The target is a bacterial dUTPase.

Target sequence: MHWAELYEYQRQLDKYIEQHKNVEKESVVDHKTLAFYVELGELANETRCFKFWSNKPESDHETIKEEYVDGLHFLLSLGIELNSYVESAEISDVTSRTEAFLTVYQRLGEWKRKKTKQAYQNLFDAYVTLAAALNISEEDMKQAYLEKNDENYDRQDRGY

Starting minibinder sequence: GIEKYRLLLRLFSELAEEATRRSGSEEHREVFKELYEFLRREVEAAEGEDSHEIQVRLRRYARERFGGVSKELRRAIISVIYESFFRFRVSQ

Predicted starting complex, target first:
């Protein structure tokens, strides 16, 4: 995956949004961090992987890809805010989807506390590992990201 | 000008032809022809604008003009626009 390509798309979108809104810069990192925590929970809910008491199936794969990309949007944006750019991601083996999610939560907490480039890399690796655990290919991830990126421009133009 | 963006026009045309060939669809060809002509006019009229501003206008045009096309064609349009502009910017 050419992560540099996605970072460039995200940088352009972030800049476009800032031109159309008065955003206080000093608090945006905390807001984006909370947004990422929220998106991770929403993604888990769509997979239903942790609901051992239920027989209800997970959501459609398209829905799961869209929720994953919502999180990816904030992950990329946070990297830009802190000048932390990933050039490659290492995918790890996991024993379950629940383990993959818990690892992302752990790395997110570590990154939030440390704010180091290595902690960001570890978080990024965990999030890409989660994509693999969810059967989201790199091609599917990129296509879903581009669609959401374009949609975000449209929302901004309409005043959303 | 057009001389500043000549590579962009070539990249867009090449990627659009590939997408059309993969689909085998005359509709793809017709849509990409119209998008190319819009892009050509925008780059000819550009007055020192960043390529990103041109890209935003092209995406807006595509959304307004071709919002009712199939999901497959919409995905192709988005992919061709994003990839052509990215390759152009990296080459600069």
């Amino acid at each position: 995956m050419h992560w540099a390509e996605l970072y460039e798309y995200q940088r352009q979108l972030d800049k476009y949004i800032e031109q159309h809104k008065n955003v206080e810069k000093e608090s945006v990192v905390d807001h984006k961090t909370l947004a990422f925590y929220v998106e991770l929970g929403e993604l888990a809910n769509e997979t239903r992987c942790f609901k051992f008491w239920s027989n209800k199936p997970e959501s459609d794969h398209e829905t799961i890809k869209e929720e994953y990309v919502d999180g990816l949007h904030f992950l990329l944006s946070l990297g830009i805010e802190l000048n932390s750019y990933v050039e490659s991601a290492e995918i790890s083996d996991v024993t379950s989807r629940t383990e993959a999610f818990l690892t992302v939560y752990q790395r997110l907490g570590e990154w939030k506390r440390k704010k180091t480039k290595q902690a960001y890399q570890n978080l990024f690796d965990a999030y890409v590992t989660l994509a693999a655990a969810l059967n989201i290919s790199e091609e599917d991830m990129k296509q879903a990201y581009l669609e959401k990126n374009d949609e975000n421009y449209d929302r901004q133009d309409r005043g959303y | 000008g057009i001389e500043k963006y000549r590579l962009l026009l070539r990249l867009f045309s090449e990627l659009a032809e590939e997408a059309t060939r993969r689909s085998g669809s005359e509709e793809h060809r017709e849509v990409f022809k119209e998008l190319y002509e819009f892009l050509r006019r925008e780059v000819e009229a550009a007055e020192g604008e960043d390529s990103h501003e041109i890209q935003v206008r092209l995406r807006r045009y595509a959304r307004e003009r071709f919002g009712g096309v199939s999901k497959e064609l919409r995905r192709a349009i988005i992919s061709v626009i994003y990839e052509s502009f990215f390759r152009f910017r990296v080459s600069q």

All structures and binding effects described here are computed, and none has been measured.

## Mutant K4R

The first mutant carries K to R at position 4, and predicted binding is essentially preserved. This position lies in the binder's first helix, where neither side chain makes lasting contact with the target. Binder I78 picks up a contact with target D150, without evident benefit. The starting sequence remains the working design.

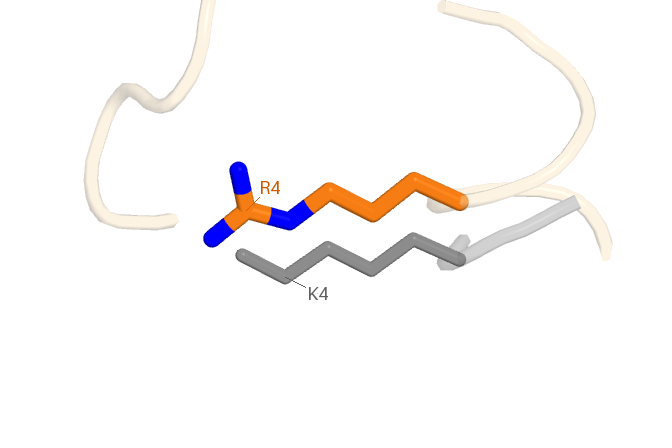
K to R at position 4, with the old side chain gray and the new one orange; target residues, blue in the close-ups, are too distant to appear here. Here and below, any dashes link polar atoms that lie close in one sampled model; only those that persist from model to model count as bonds in the text.

## Mutant I78F

With I to F at position 78, predicted binding goes down sharply. Binder I78, in helix 4, rests against target L146 and E147. The mutant cannot be placed reliably on the target, so its contacts are unknown. One possible explanation is that the rigid ring is too bulky for a space that suits a branched aliphatic side chain. I78 is retained.

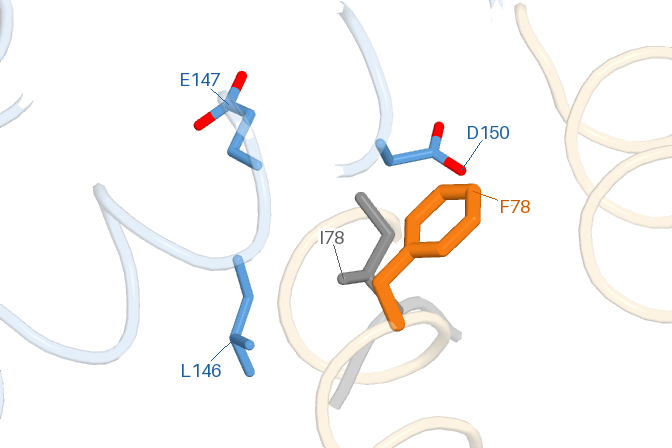
I to F at position 78, with target L146, E147 and D150.

## Mutant F86L

The predicted effect of F to L at position 86 is unfavorable. Further along helix 4, the binder's F86 lies against target E5, E8 and Y9. Leucine still reaches E5 and Y9 but no longer E8. It is just as nonpolar in character, but is smaller and lacks a flat face, which may make it a poorer match for this surface. The substitution is dropped.

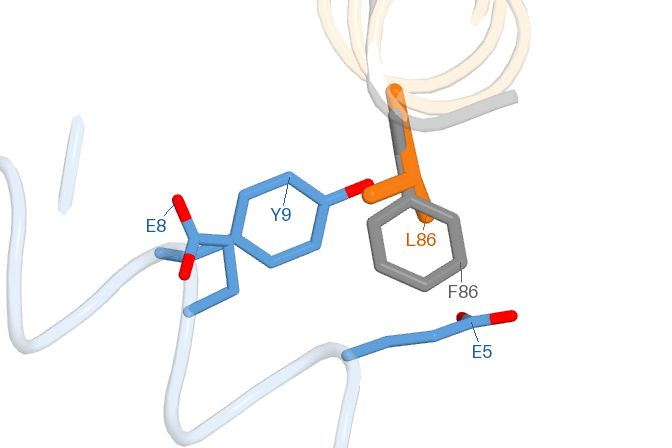
F to L at position 86, with target E5, E8 and Y9.

## Mutant Y82D

Substituting Y to D at position 82 causes a large drop in modelled binding. Binder Y82, in helix 4, contacts target Y9, L146, N149 and D150, and hydrogen-bonds to N149 and the D150 backbone. Aspartate keeps a backbone hydrogen bond with Y9 and touches Y9 and L146, but loses N149 and D150. It appears too short to span the site, and it brings negative charge to an acidic region. Y82 stays.

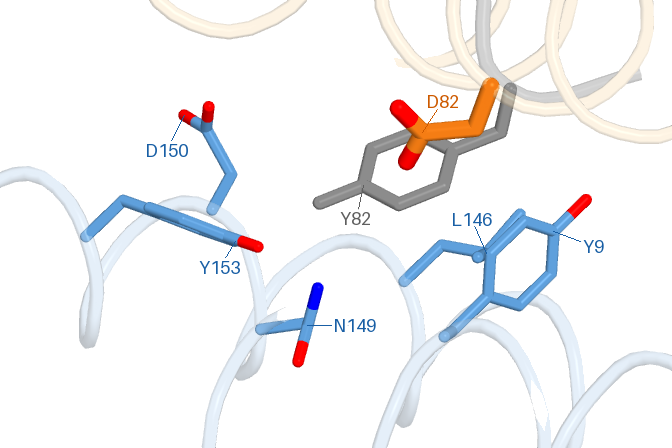
Y to D at position 82, with target Y9, L146, N149, D150 and Y153.

## Mutant V56I

In the mutant with V to I at position 56, predicted binding is enhanced. In helix 3, binder V56 touches target Y16 and Y153, whereas isoleucine touches only Y16. The extra carbon may fit more snugly against that ring, although the contacts alone do not explain the gain. Binder I78 also reaches target D150, but it did so in K4R without benefit. This mutant becomes the working design.

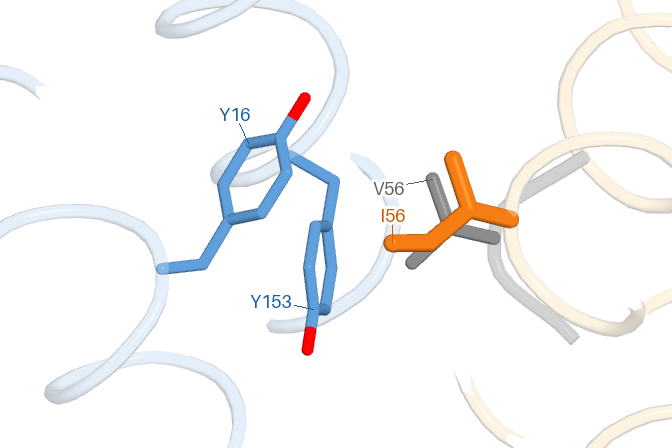
V to I at position 56, with target Y16 and Y153.

## Mutant R75K

When R to K at position 75 is introduced, computed binding goes down. Binder R75, in helix 4, forms salt bridges with target E62 and E147 and lies along Q143 and E147. Lysine keeps the E62 bridge and adds a backbone hydrogen bond with Q143, but loses the E147 bridge and approaches the positively charged target K65. Arginine's broad guanidinium group seems better able to serve both glutamates, and it is kept.

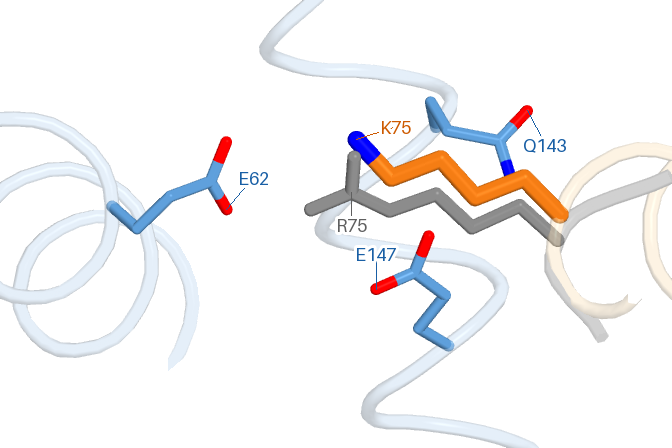
R to K at position 75, with target E62, Q143 and E147.

## Mutant R59D

For R to D at position 59, the predicted effect is strongly unfavorable. Binder R59, in helix 3, lies against target D150 and Y153 and forms a salt bridge with D150. Aspartate replaces that attraction with like charges close together, and binder Y82 also loses its hold on D150. New contacts elsewhere, including those from binder H52 and R89 to target E8, do not compensate. The working design is unchanged.

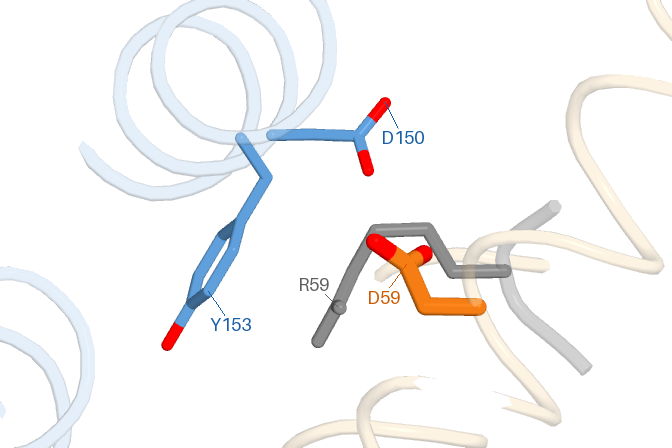
R to D at position 59, with target D150 and Y153.

## Mutant Y82K

With Y to K at position 82, modelled binding drops steeply. Lysine reaches the same target residues as the binder's tyrosine (Y9, L146, N149 and D150) and still hydrogen-bonds to N149. However, the backbone hydrogen bonds involving Y9 and D150 disappear. Taken with the aspartate result, this suggests that neither reach nor charge can replace a rigid ring with a well-placed hydroxyl. Y82 is again retained.

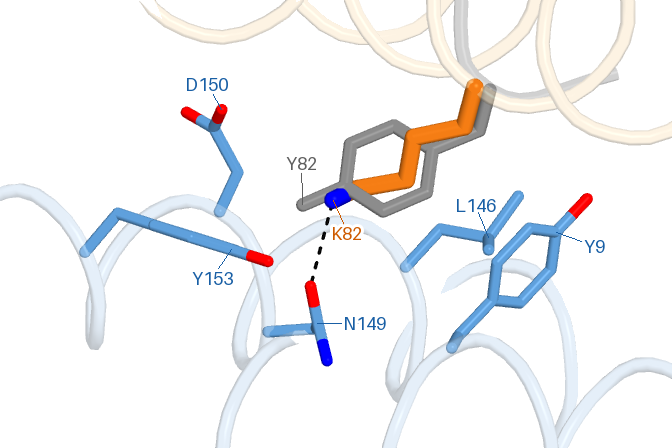
Y to K at position 82, with target Y9, L146, N149, D150 and Y153.

## Mutant F86I

The next mutant has F to I at position 86, and its predicted binding is greatly diminished. Isoleucine touches target E5, E8 and Y9 just as the binder's phenylalanine does, so no missing partner accounts for the loss. Shape is a more likely cause, since a branched side chain cannot reproduce the broad face of a ring. The substitution is not carried forward.

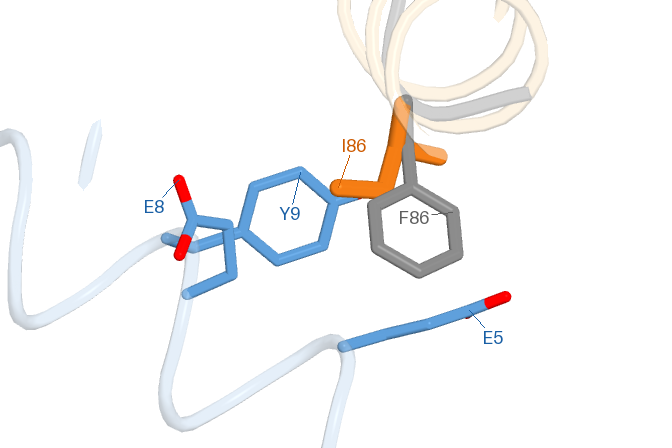
F to I at position 86, with target E5, E8 and Y9.

## Mutant F86L with I56

When F to L at position 86 is repeated, now with I56 in the binder, predicted binding falls sharply. Leucine touches target E5, E8 and Y9 this time, while binder R59 loses some close contact with target D150. Leucine thus fares poorly whether or not it reaches E8, which points to the missing ring as the common factor. The working design keeps F86.

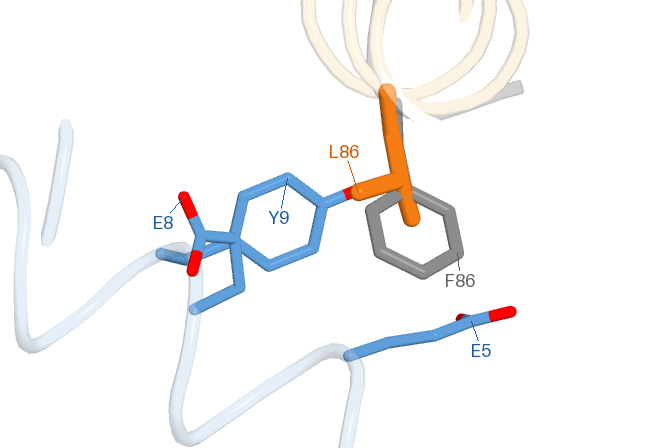
F to L at position 86 in the I56 background, with target E5, E8 and Y9.

## Mutant E83Q

The substitution E to Q at position 83 has little predicted effect on binding. Binder E83, in helix 4, forms a salt bridge with target K142 but also sits near the like-charged E5. Neutral glutamine only grazes E5, Y9 and K142. Removing an attraction and a repulsion together may leave the balance unchanged. The substitution is not adopted.

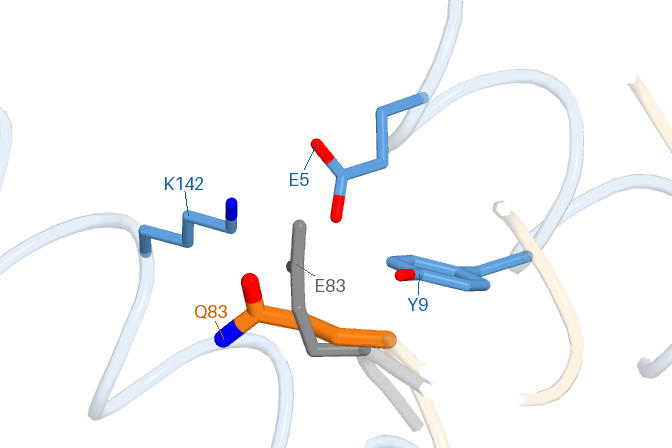
E to Q at position 83, with target E5, Y9 and K142.

## Mutant R59E

Introducing E in place of R at position 59 lowers modelled binding by a wide margin. Glutamate makes only glancing contact with target D150 and Y153, and the salt bridge is gone. Binder R63 gains contact with both residues, but binder Y82 again loses D150. Both acidic replacements therefore appear to cost R59's own interactions and to unsettle those of Y82. R59 stays.

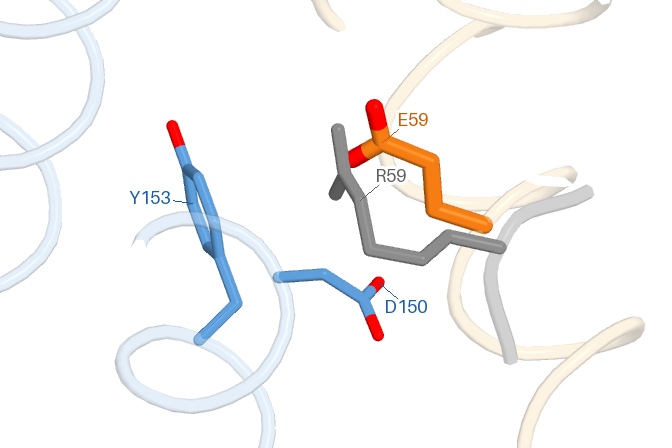
R to E at position 59, with target D150 and Y153.

## Mutant R63E

In the mutant with R to E at position 63, predicted binding is diminished. Binder R63 sits a turn beyond R59 on helix 3 and forms salt bridges with target D150 and D154. Glutamate puts a negative charge beside both aspartates, and repulsion is the likely cost. The penalty is milder than at position 59, perhaps because Y82 keeps its contacts. The substitution is dropped.

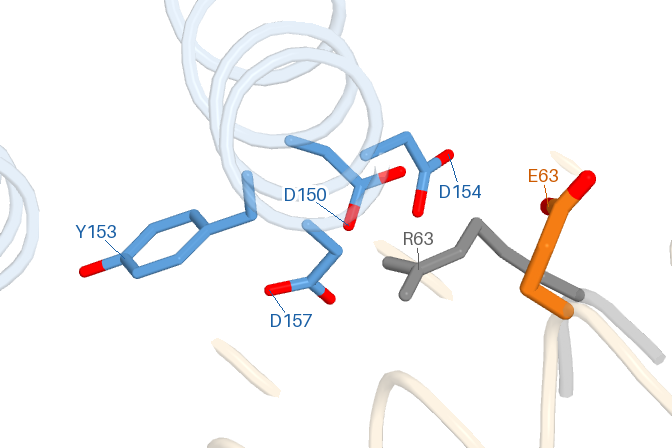
R to E at position 63, with target D150, Y153, D154 and D157.

## Mutant F86Y

With F to Y at position 86, computed binding goes up. Tyrosine keeps the ring against target E5, E8 and Y9 and extends the contact to H2, in a loop at the start of the target chain. No new hydrogen bond appears, so the gain may come from covering more surface while retaining the aromatic shape that leucine and isoleucine lack. Y86 joins I56 in the working design.

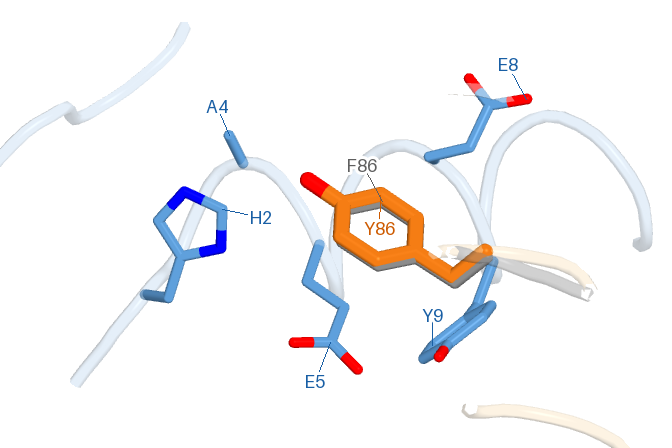
F to Y at position 86, with target H2, A4, E5, E8 and Y9.

## Mutant Q55F

The predicted effect of Q to F at position 55 is favorable. Binder Q55, in helix 3, has no persistent partner on the target, whereas phenylalanine settles against target Y153. Contact between the rings plausibly adds buried nonpolar surface at a previously unused position. A salt bridge between binder R89 and target E8 also appears and may contribute. F55 is carried forward.

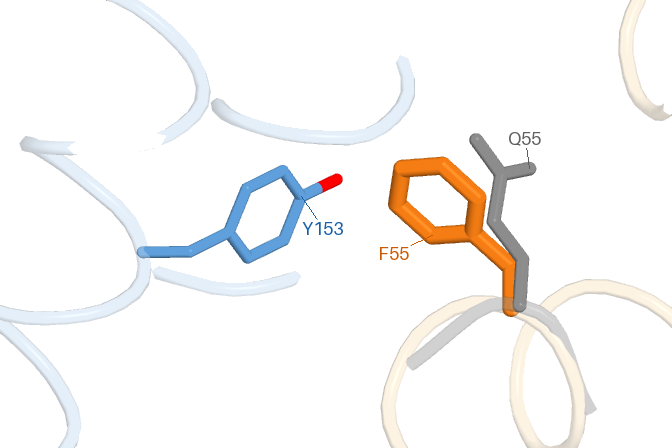
Q to F at position 55, with target Y153.

## Mutant R63N

After R to N at position 63, modelled binding holds about steady. Asparagine exchanges the salt bridges to target D150 and D154 for hydrogen bonds to the same residues. Binder R59 gains a salt bridge with D154 while loosening its contact with D150, and binder Y86 loses target H2. Position 63 thus seems to accept a neutral hydrogen-bond donor, although it suffers with an acid. The working design keeps R63.

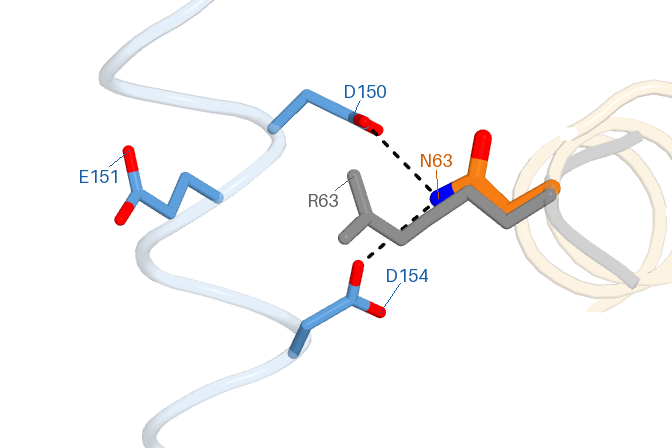
R to N at position 63, with target D150, E151 and D154.

## Mutant R74Q

The mutant with R to Q at position 74 leaves predicted binding largely preserved. Unlike its helix 4 neighbor R75, binder R74 does not engage the target consistently, and neither does glutamine. Binder K71 gains a salt bridge with target E147 and binder R59 loses some contact with D150, with little net effect. The substitution is not kept.

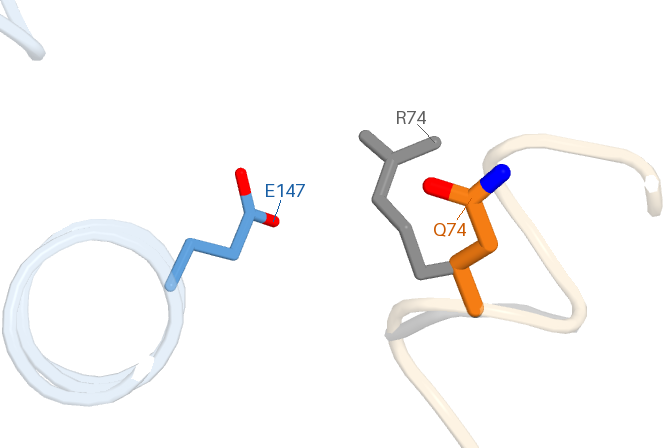
R to Q at position 74, with target E147.

## The best design

The best design combines V to I at position 56, F to Y at position 86 and Q to F at position 55. Its predicted binding is far better than that of the starting design, and its interface is modelled with confidence.

Final sequence: GIEKYRLLLRLFSELAEEATRRSGSEEHREVFKELYEFLRREVEAAEGEDSHEIFIRLRRYARERFGGVSKELRRAIISVIYESFYRFRVSQ

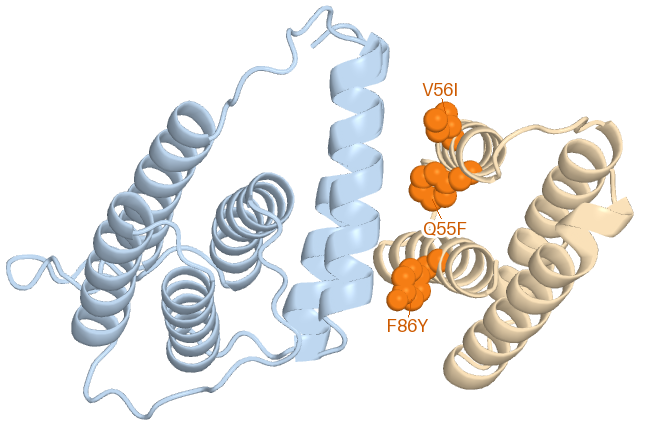
The final complex, with the target pale blue, the binder pale orange and the side chains that differ from the start as orange spheres.

## What the predictions favor

The predictions favor a binder that meets this acidic, tyrosine-bearing surface with aromatic rings and well-placed positive charges on helices 3 and 4. Among the residues tried, binder position 82 needs tyrosine, which spans target Y9, L146, N149 and D150. Position 86 favors a ring, preferably tyrosine, over target H2, E5, E8 and Y9. Phenylalanine at 55 suits target Y153, while isoleucine suits position 56 beside Y16 and position 78 beside L146.

Arginine is favored at binder position 59, facing target D150, and at 75, between E62 and E147. Position 63 accepts arginine or asparagine, and positions 4, 74 and 83 tolerate the substitutions tried. Binder H52, R60, K71 and R89 also make polar contacts in the final model, but their importance is untested.

The predictions argue against acids at binder positions 59 and 63, aspartate or lysine at 82, leucine or isoleucine at 86, phenylalanine at 78 and lysine at 75. Keeping the same charge or touching the same target residues does not guarantee the same predicted binding, so side-chain shape also appears to matter.